Target, an N-acetyltransferase domain-containing protein from a Gammaproteobacteria bacterium: MNLAKKSLATSFTTKRLIVRCHEKNDMEPLYEAARESIKQVYPFLPWCHPNYKKNDSKIWLEHSASQWASNNAYNFAIYDKLSGRFIGGCGLNRIDDHPVANLGYWIRSSEMNKGYATEAAIGLIEYGFRNLSFFRIEIIMSVNNPASKLVAEKSGGIFEGILKNRLFLHNTLHDAFLYAVTP

Starting nanobody, numbered sequentially rather than by an antibody scheme: QVQLQESGGGLVQAGDSLRLSCTTSGSIFSISTMGWFRQAPGEEREFGASISSSDYPEYADSVKGRFTISRDNAKNTVYLQMNSLKAEDTAVYYCAAGPLDLVSPDYRYRYWGQGTQVTVSS

Predicted structure:
Amino acid sequence: MNLAKKSLATSFTTKRLIVRCHEKNDMEPLYEAARESIKQVYPFLPWCHPNYKKNDSKIWLEHSASQWASNNAYNFAIYDKLSGRFIGGCGLNRIDDHPVANLGYWIRSSEMNKGYATEAAIGLIEYGFRNLSFFRIEIIMSVNNPASKLVAEKSGGIFEGILKNRLFLHNTLHDAFLYAVTP
Amino acid sequence: QVQLQESGGGLVQAGDSLRLSCTTSGSIFSISTMGWFRQAPGEEREFGASISSSDYPEYADSVKGRFTISRDNAKNTVYLQMNSLKAEDTAVYYCAAGPLDLVSPDYRYRYWGQGTQVTVSS
Repeated sequence: MNLAKKSLATSFTTKRLIVRCHEKNDMEPLYEAARESIKQVYPFLPWCHPNYKKNDSKIWLEHSASQWASNNAYNFAIYDKLSGRFIGGCGLNRIDDHPVANLGYWIRSSEMNKGYATEAAIGLIEYGFRNLSFFRIEIIMSVNNPASKLVAEKSGGIFEGILKNRLFLHNTLHDAFLYAVTP
Repeated sequence: QVQLQESGGGLVQAGDSLRLSCTTSGSIFSISTMGWFRQAPGEEREFGASISSSDYPEYADSVKGRFTISRDNAKNTVYLQMNSLKAEDTAVYYCAAGPLDLVSPDYRYRYWGQGTQVTVSS
């Protein structure tokens, strides 16, 4: 595929959110958000474990920058536009060498159920198609995660099936719902 | 290029102990959850134990209390201390590395060693 390189913006905005490439100053707000969110996030995202430390945030910020530089993944901090409060994270992981990505996200527990996940996902999908030349964005979640299923549906995802034993979470295999968005 | 190298396997008697080591070449060890998996002949590969980049361990029920996973970030090495070994622990043991990803539920061990044989005679 001989596509011309596109200019890459490192942020976008939505009605309520600024969604931007990680910066060093995200370390403290990321740590605080992770510590408050263990109960809600840990079941489906094992990184948010009870012993999460500031150094885990530092490691993530450095790794995220490296992944961005190599075009393997594009990870973002989510901030409330008005208050400047850290809301969570989201990103696109390139699937192999295909113009296809997996979309992931998490929202800090105190900001859940406010439509932020859907708002961020819609913006990120547009960014992926427009700025990164993806032609398919997948959203997968454990069948035991109805909140994430709803986000995929509200973000324009089309259900494509149940992937048996697709996710390995807390040493247990989970079936997953597969949703996809195409331009 | 990331490479994982297991060592420490061998033949032992039931009740004995063994310690497996896995050294990671490349730069991803410090950002990875490290895991030990095992595969008996004719069986599917199964989870044994894992330890996060911040030393948070998890164990399969079949090995809890007998196996201890640990890591030494200065040596890019993960260890599996296996005590009170049983014949049913006979398997090829694989080291695996899964780099940190805070947003994706599609967590997976991307890098795998070639395995080391553990044989427990009854």

The site spans the target's central strands, a loop around W47, a helix bearing W60 and H63, and the stretch from R166 to N171. The binder's CDR3 reaches the strands, CDR2 lies by target H49 and Y42, and framework F37 and F47 rest on target F168. All structures and binding effects here come from prediction, with no laboratory measurement. Mutations are always in the binder, and each variant is compared with the baseline, the best design so far.

Y107->M/Y109->Q replaces two CDR3 tyrosines that only graze target F168. The variant ranks worse. M107 brushes target P46, Q109 finds no steady partner, and binder V103 and D106 lose some packing. Either mutation could be responsible.

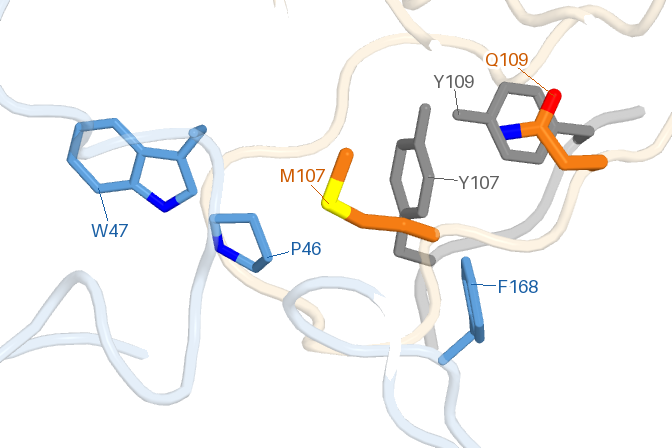
Y107->M/Y109->Q near target P46, W47 and F168, with old side chains gray, new ones orange and target residues blue. The close-ups each come from a single predicted structure, whose polar contacts are dashed; the text counts only contacts that most of the models share.

L102->F/Y107->V changes the same Y107 and a CDR3 leucine lying against target L30, W47 and W60. Predicted affinity rises, and both mutations enter the baseline. F102 keeps the leucine's contacts and adds target Y52, while V107 settles on target P46. The ring plausibly fills this aromatic pocket better, though the two effects are not separated.

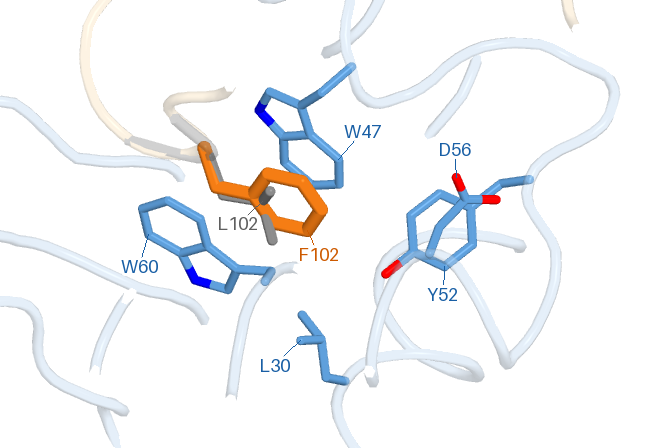
L102->F among target L30, W47, Y52 and W60.

In E58->N/V103->H, the CDR2 glutamate hydrogen-bonds to target Y42, H170 and N171, and the CDR3 valine sits on target C90 and G104. This is a far poorer predicted binder. N58 only skims target N171, whereas H103 gains packing and hydrogen bonds around target N75 and G89 to G91. The lost glutamate bonds may outweigh those additions, or histidine may crowd the strands.

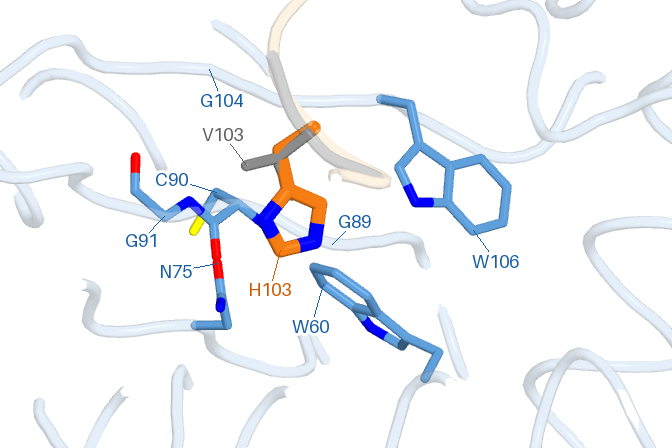
V103->H beside target W60, N75, C90 and G104.

P105->S removes a CDR3 proline that rests on target L45 and L167. The ranking holds about level, so the baseline stays. Serine keeps only the L167 contact, suggesting that the proline ring contributes little.

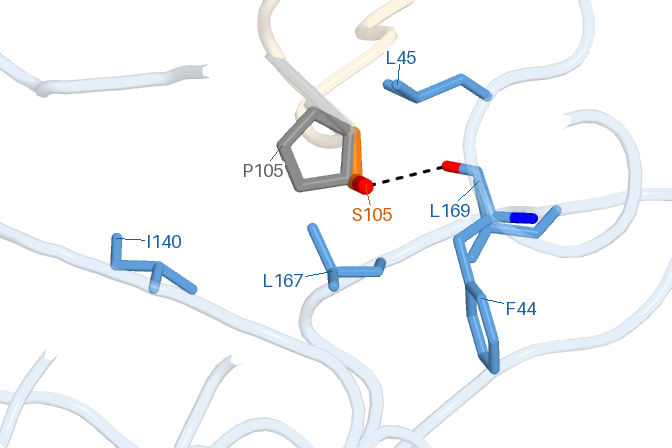
P105->S near target L45, I140 and L167.

F102->V shrinks the residue nested among target L30, W47, Y52 and W60. A large predicted loss follows. Valine retains W47 and W60, including the backbone hydrogen bond to W47, but cannot reach L30 or Y52. The pocket is probably left underfilled.

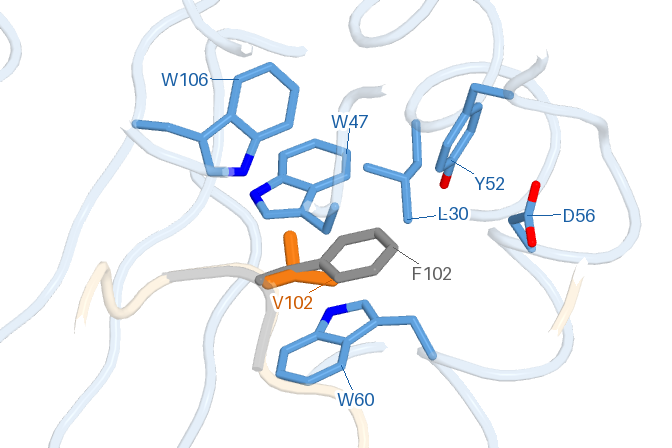
F102->V among target L30, W47, Y52 and W60.

S53->Y enlarges a CDR2 serine in faint contact with target I59. Predicted affinity is essentially unchanged. Tyrosine lies against target W47, H49, D56 and I59 and hydrogen-bonds to the W47 backbone, but binder S54 loses its bond to D56. These changes may cancel, and serine is kept.

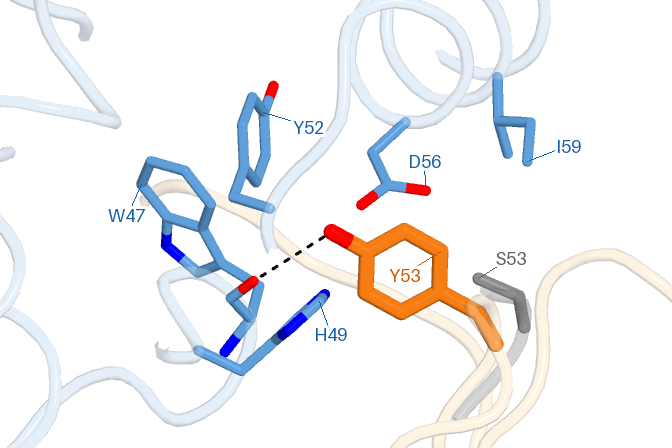
S53->Y beside target W47, H49, D56 and I59.

R108->K swaps a CDR3 arginine that sits near the like charge of target R166. The variant ranks about the same and is set aside. Lysine makes no lasting contact, and binder V103 and S104 lose hydrogen bonds. Any relief from repulsion may be offset there.

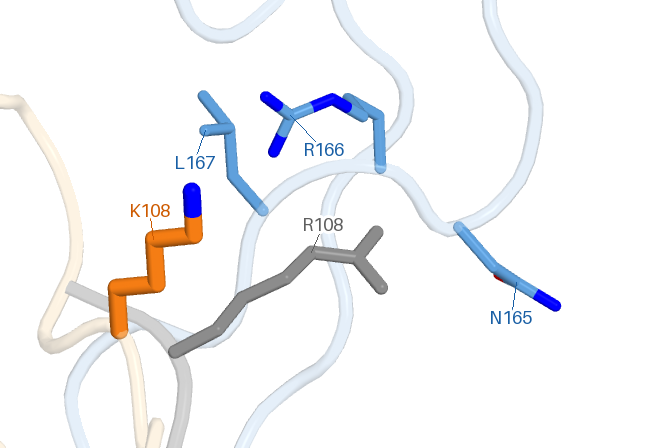
R108->K near target N165, R166 and L167.

F102->P puts proline in place of the ring touching target L30, W47, Y52 and W60. Predicted affinity falls sharply. Like valine, proline holds W47 and W60 but misses L30 and Y52, again pointing to a need for reach.

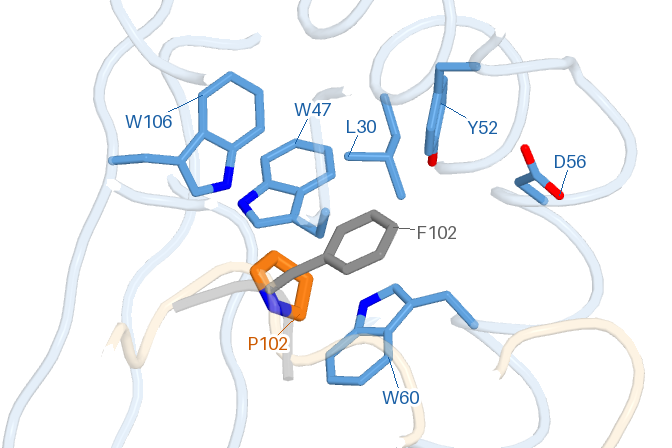
F102->P among target L30, W47, Y52 and W60.

E58->L/R108->M exchanges two charges for hydrophobic side chains: the glutamate bonded to target Y42, H170 and N171, and the arginine near target R166. It ranks far worse. M108 finds target P46, while L58 has no steady partner. Leucine cannot supply those hydrogen bonds, making it the likelier cause, though it is not tested alone.

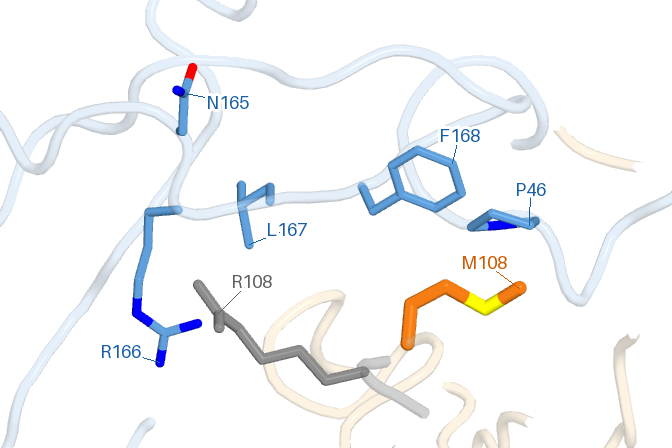
R108->M near target P46, R166 and F168.

D101->S/F102->S alters the CDR3 aspartate bonded to target N93 and the phenylalanine in the pocket by target W60. The result is a much poorer predicted binder. S101 makes only glancing contacts, and S102 loses target L30 and Y52. Given the valine and proline results, the missing ring could be explanation enough.

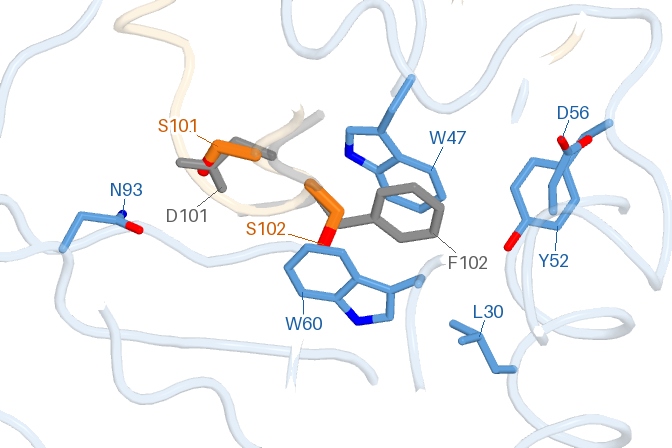
D101->S/F102->S near target L30, W47, Y52, W60 and N93.

Y109->S trims a tyrosine that, in this baseline, leans on target F168. The predicted loss is large. Serine makes no steady contact, so aromatic packing here seems to matter, consistent with the earlier setback involving Q109. The ring might also support the shape of CDR3.

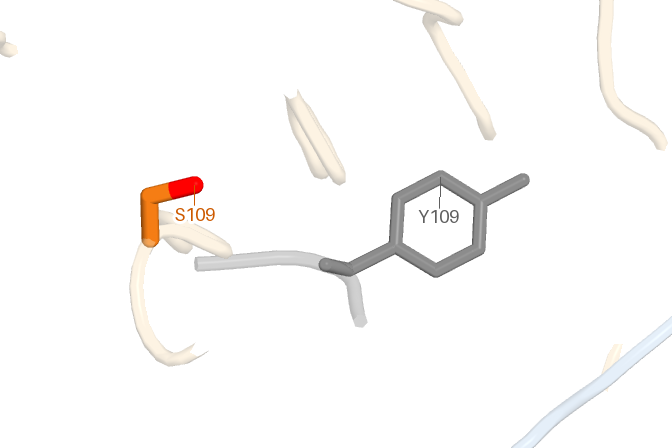
Y109->S, with the old binder laid onto the new pose and no target residue close enough to draw.

P105->K places a long, charged side chain where proline meets target L45 and L167. It ranks better and becomes the baseline. Lysine touches target L45 and S148 and hydrogen-bonds to the backbone of target Y105. Binder V107 also gains a backbone bond with target F168 and packing on L169, although binder E58 loses its bond to target H170. Since serine changed little, lysine's reach and amino group probably count for more than removing proline.

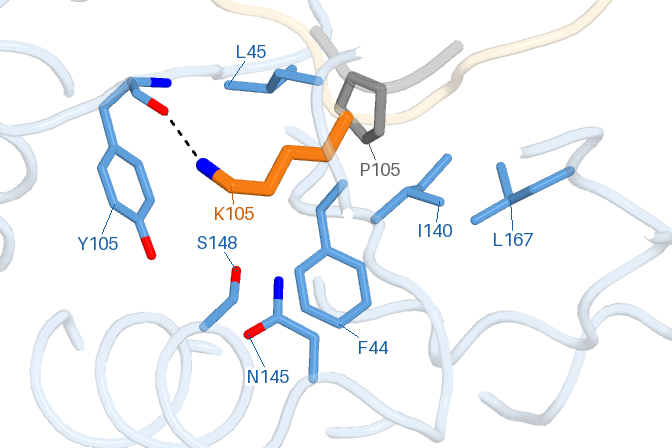
P105->K among target L45, Y105, S148 and L167.

V103->I lengthens the valine that lies on target G89 to G91 and G104 and pairs backbone to backbone with target Y105. Predicted affinity falls. Isoleucine shifts toward target L92 and N93, the pairing disappears, and binder S104 and K105 lose their hydrogen bonds. The extra bulk apparently displaces the loop, and new CDR2 bonds do not compensate.

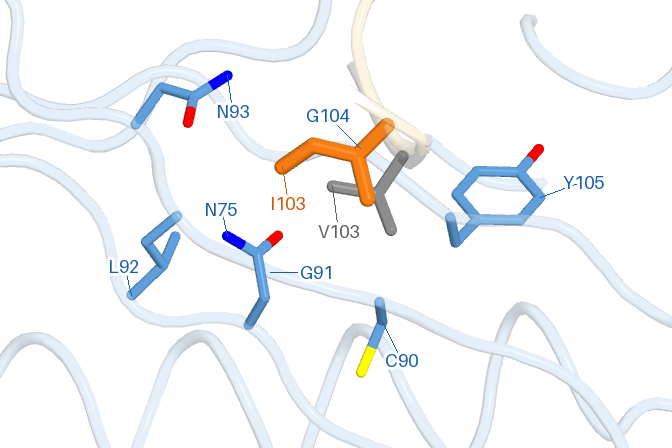
V103->I against target C90, G91, L92, N93 and G104.

E58->A/L100->S shortens the glutamate bonded to target Y42 and a CDR3 leucine resting on target W60. The variant ranks far worse. No reliable binding arrangement emerges, so its contacts cannot be read. Losing a polar anchor and a hydrophobic contact together may be too much.

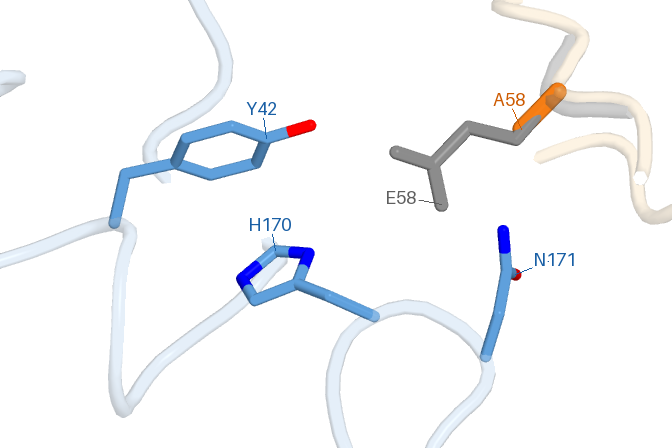
E58->A near target Y42, H170 and N171, with the variant laid onto the earlier design's pose.

G98->R/D101->S changes a CDR3 glycine with no steady target contact and the aspartate bonded to target N93. This is a predicted gain, and both mutations are carried forward. R98 lies against target P46, S101 lightly touches target W47, W60 and N93, and binder E58 regains target H170. Neither mutation can be credited alone, but the aspartate's bond appears dispensable, which further implicates S102 in the earlier double-serine loss.

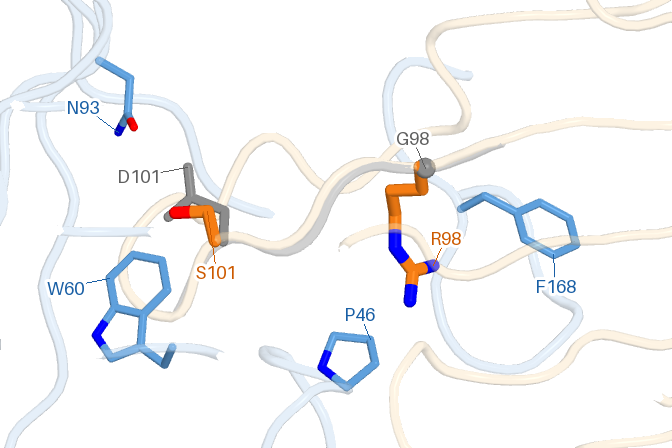
G98->R/D101->S near target P46, W60, N93 and F168.

S104->T adds a methyl group to the CDR3 serine that hydrogen-bonds to target N102. Predicted affinity hardly moves, and the baseline stands. Threonine makes the same bond, so either hydroxyl seems to serve.

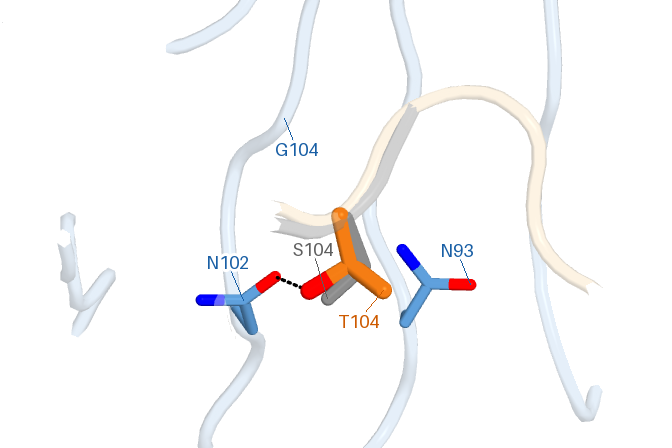
S104->T beside target N93, N102 and G104.

S54->G/Y56->P changes a CDR2 serine bonded to target H49 and D56 and a tyrosine covering target H49, P50 and N51. It is a far poorer predicted binder. The pose shifts: G54 and P56 make backbone bonds to target Y42 and N171, respectively, and binder F37 and F47 leave target F168. Lost side-chain contacts and an altered CDR2 backbone could both contribute.

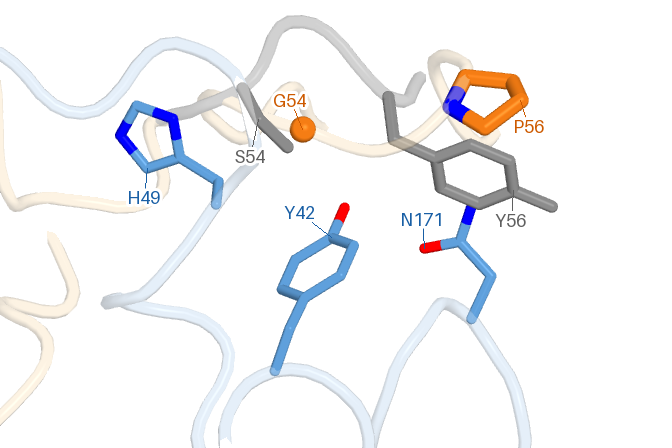
S54->G/Y56->P near target Y42, H49 and N171, with the old binder laid onto the new pose.

The best design carries G98->R/D101->S/L102->F/P105->K/Y107->V, ranks far better than the start and has a confidently predicted interface: QVQLQESGGGLVQAGDSLRLSCTTSGSIFSISTMGWFRQAPGEEREFGASISSSDYPEYADSVKGRFTISRDNAKNTVYLQMNSLKAEDTAVYYCAARPLSFVSKDVRYRYWGQGTQVTVSS

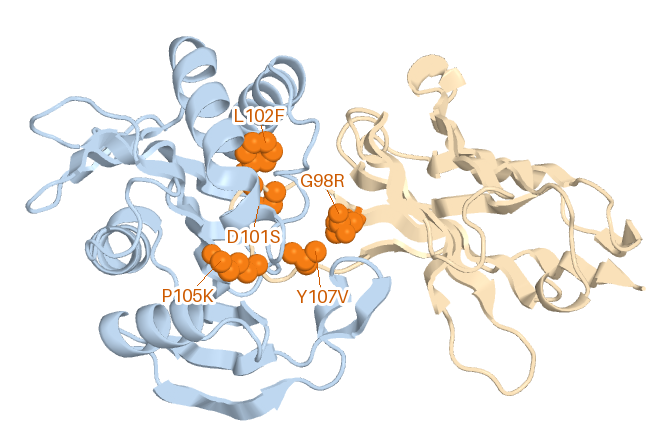
The final complex, with the target pale blue, the binder pale orange and side chains that differ from the start as orange spheres.

The predictions favor a binder whose CDR3 fills the pocket of target L30, W47, Y52 and W60 with a large hydrophobic residue at 102, phenylalanine being the best tried. They also favor a compact valine at 103 against the strands, a lysine at 105 reaching the backbone of target Y105, and a tyrosine at 109 on target F168. Binder R98 and V107 on target P46, along with S101, belong to favorable pairs, although their individual value is unknown.

In CDR2, the predictions favor keeping E58 for its polar bonds, and S54 and Y56 beside target H49, though these were only changed in pairs. Binder positions 53, 104 and 108 tolerate the single substitutions tried. The changes to avoid are small residues at 102 or 109, extra bulk at 103, loss of the glutamate at 58, and the glycine and proline pairing at 54 and 56.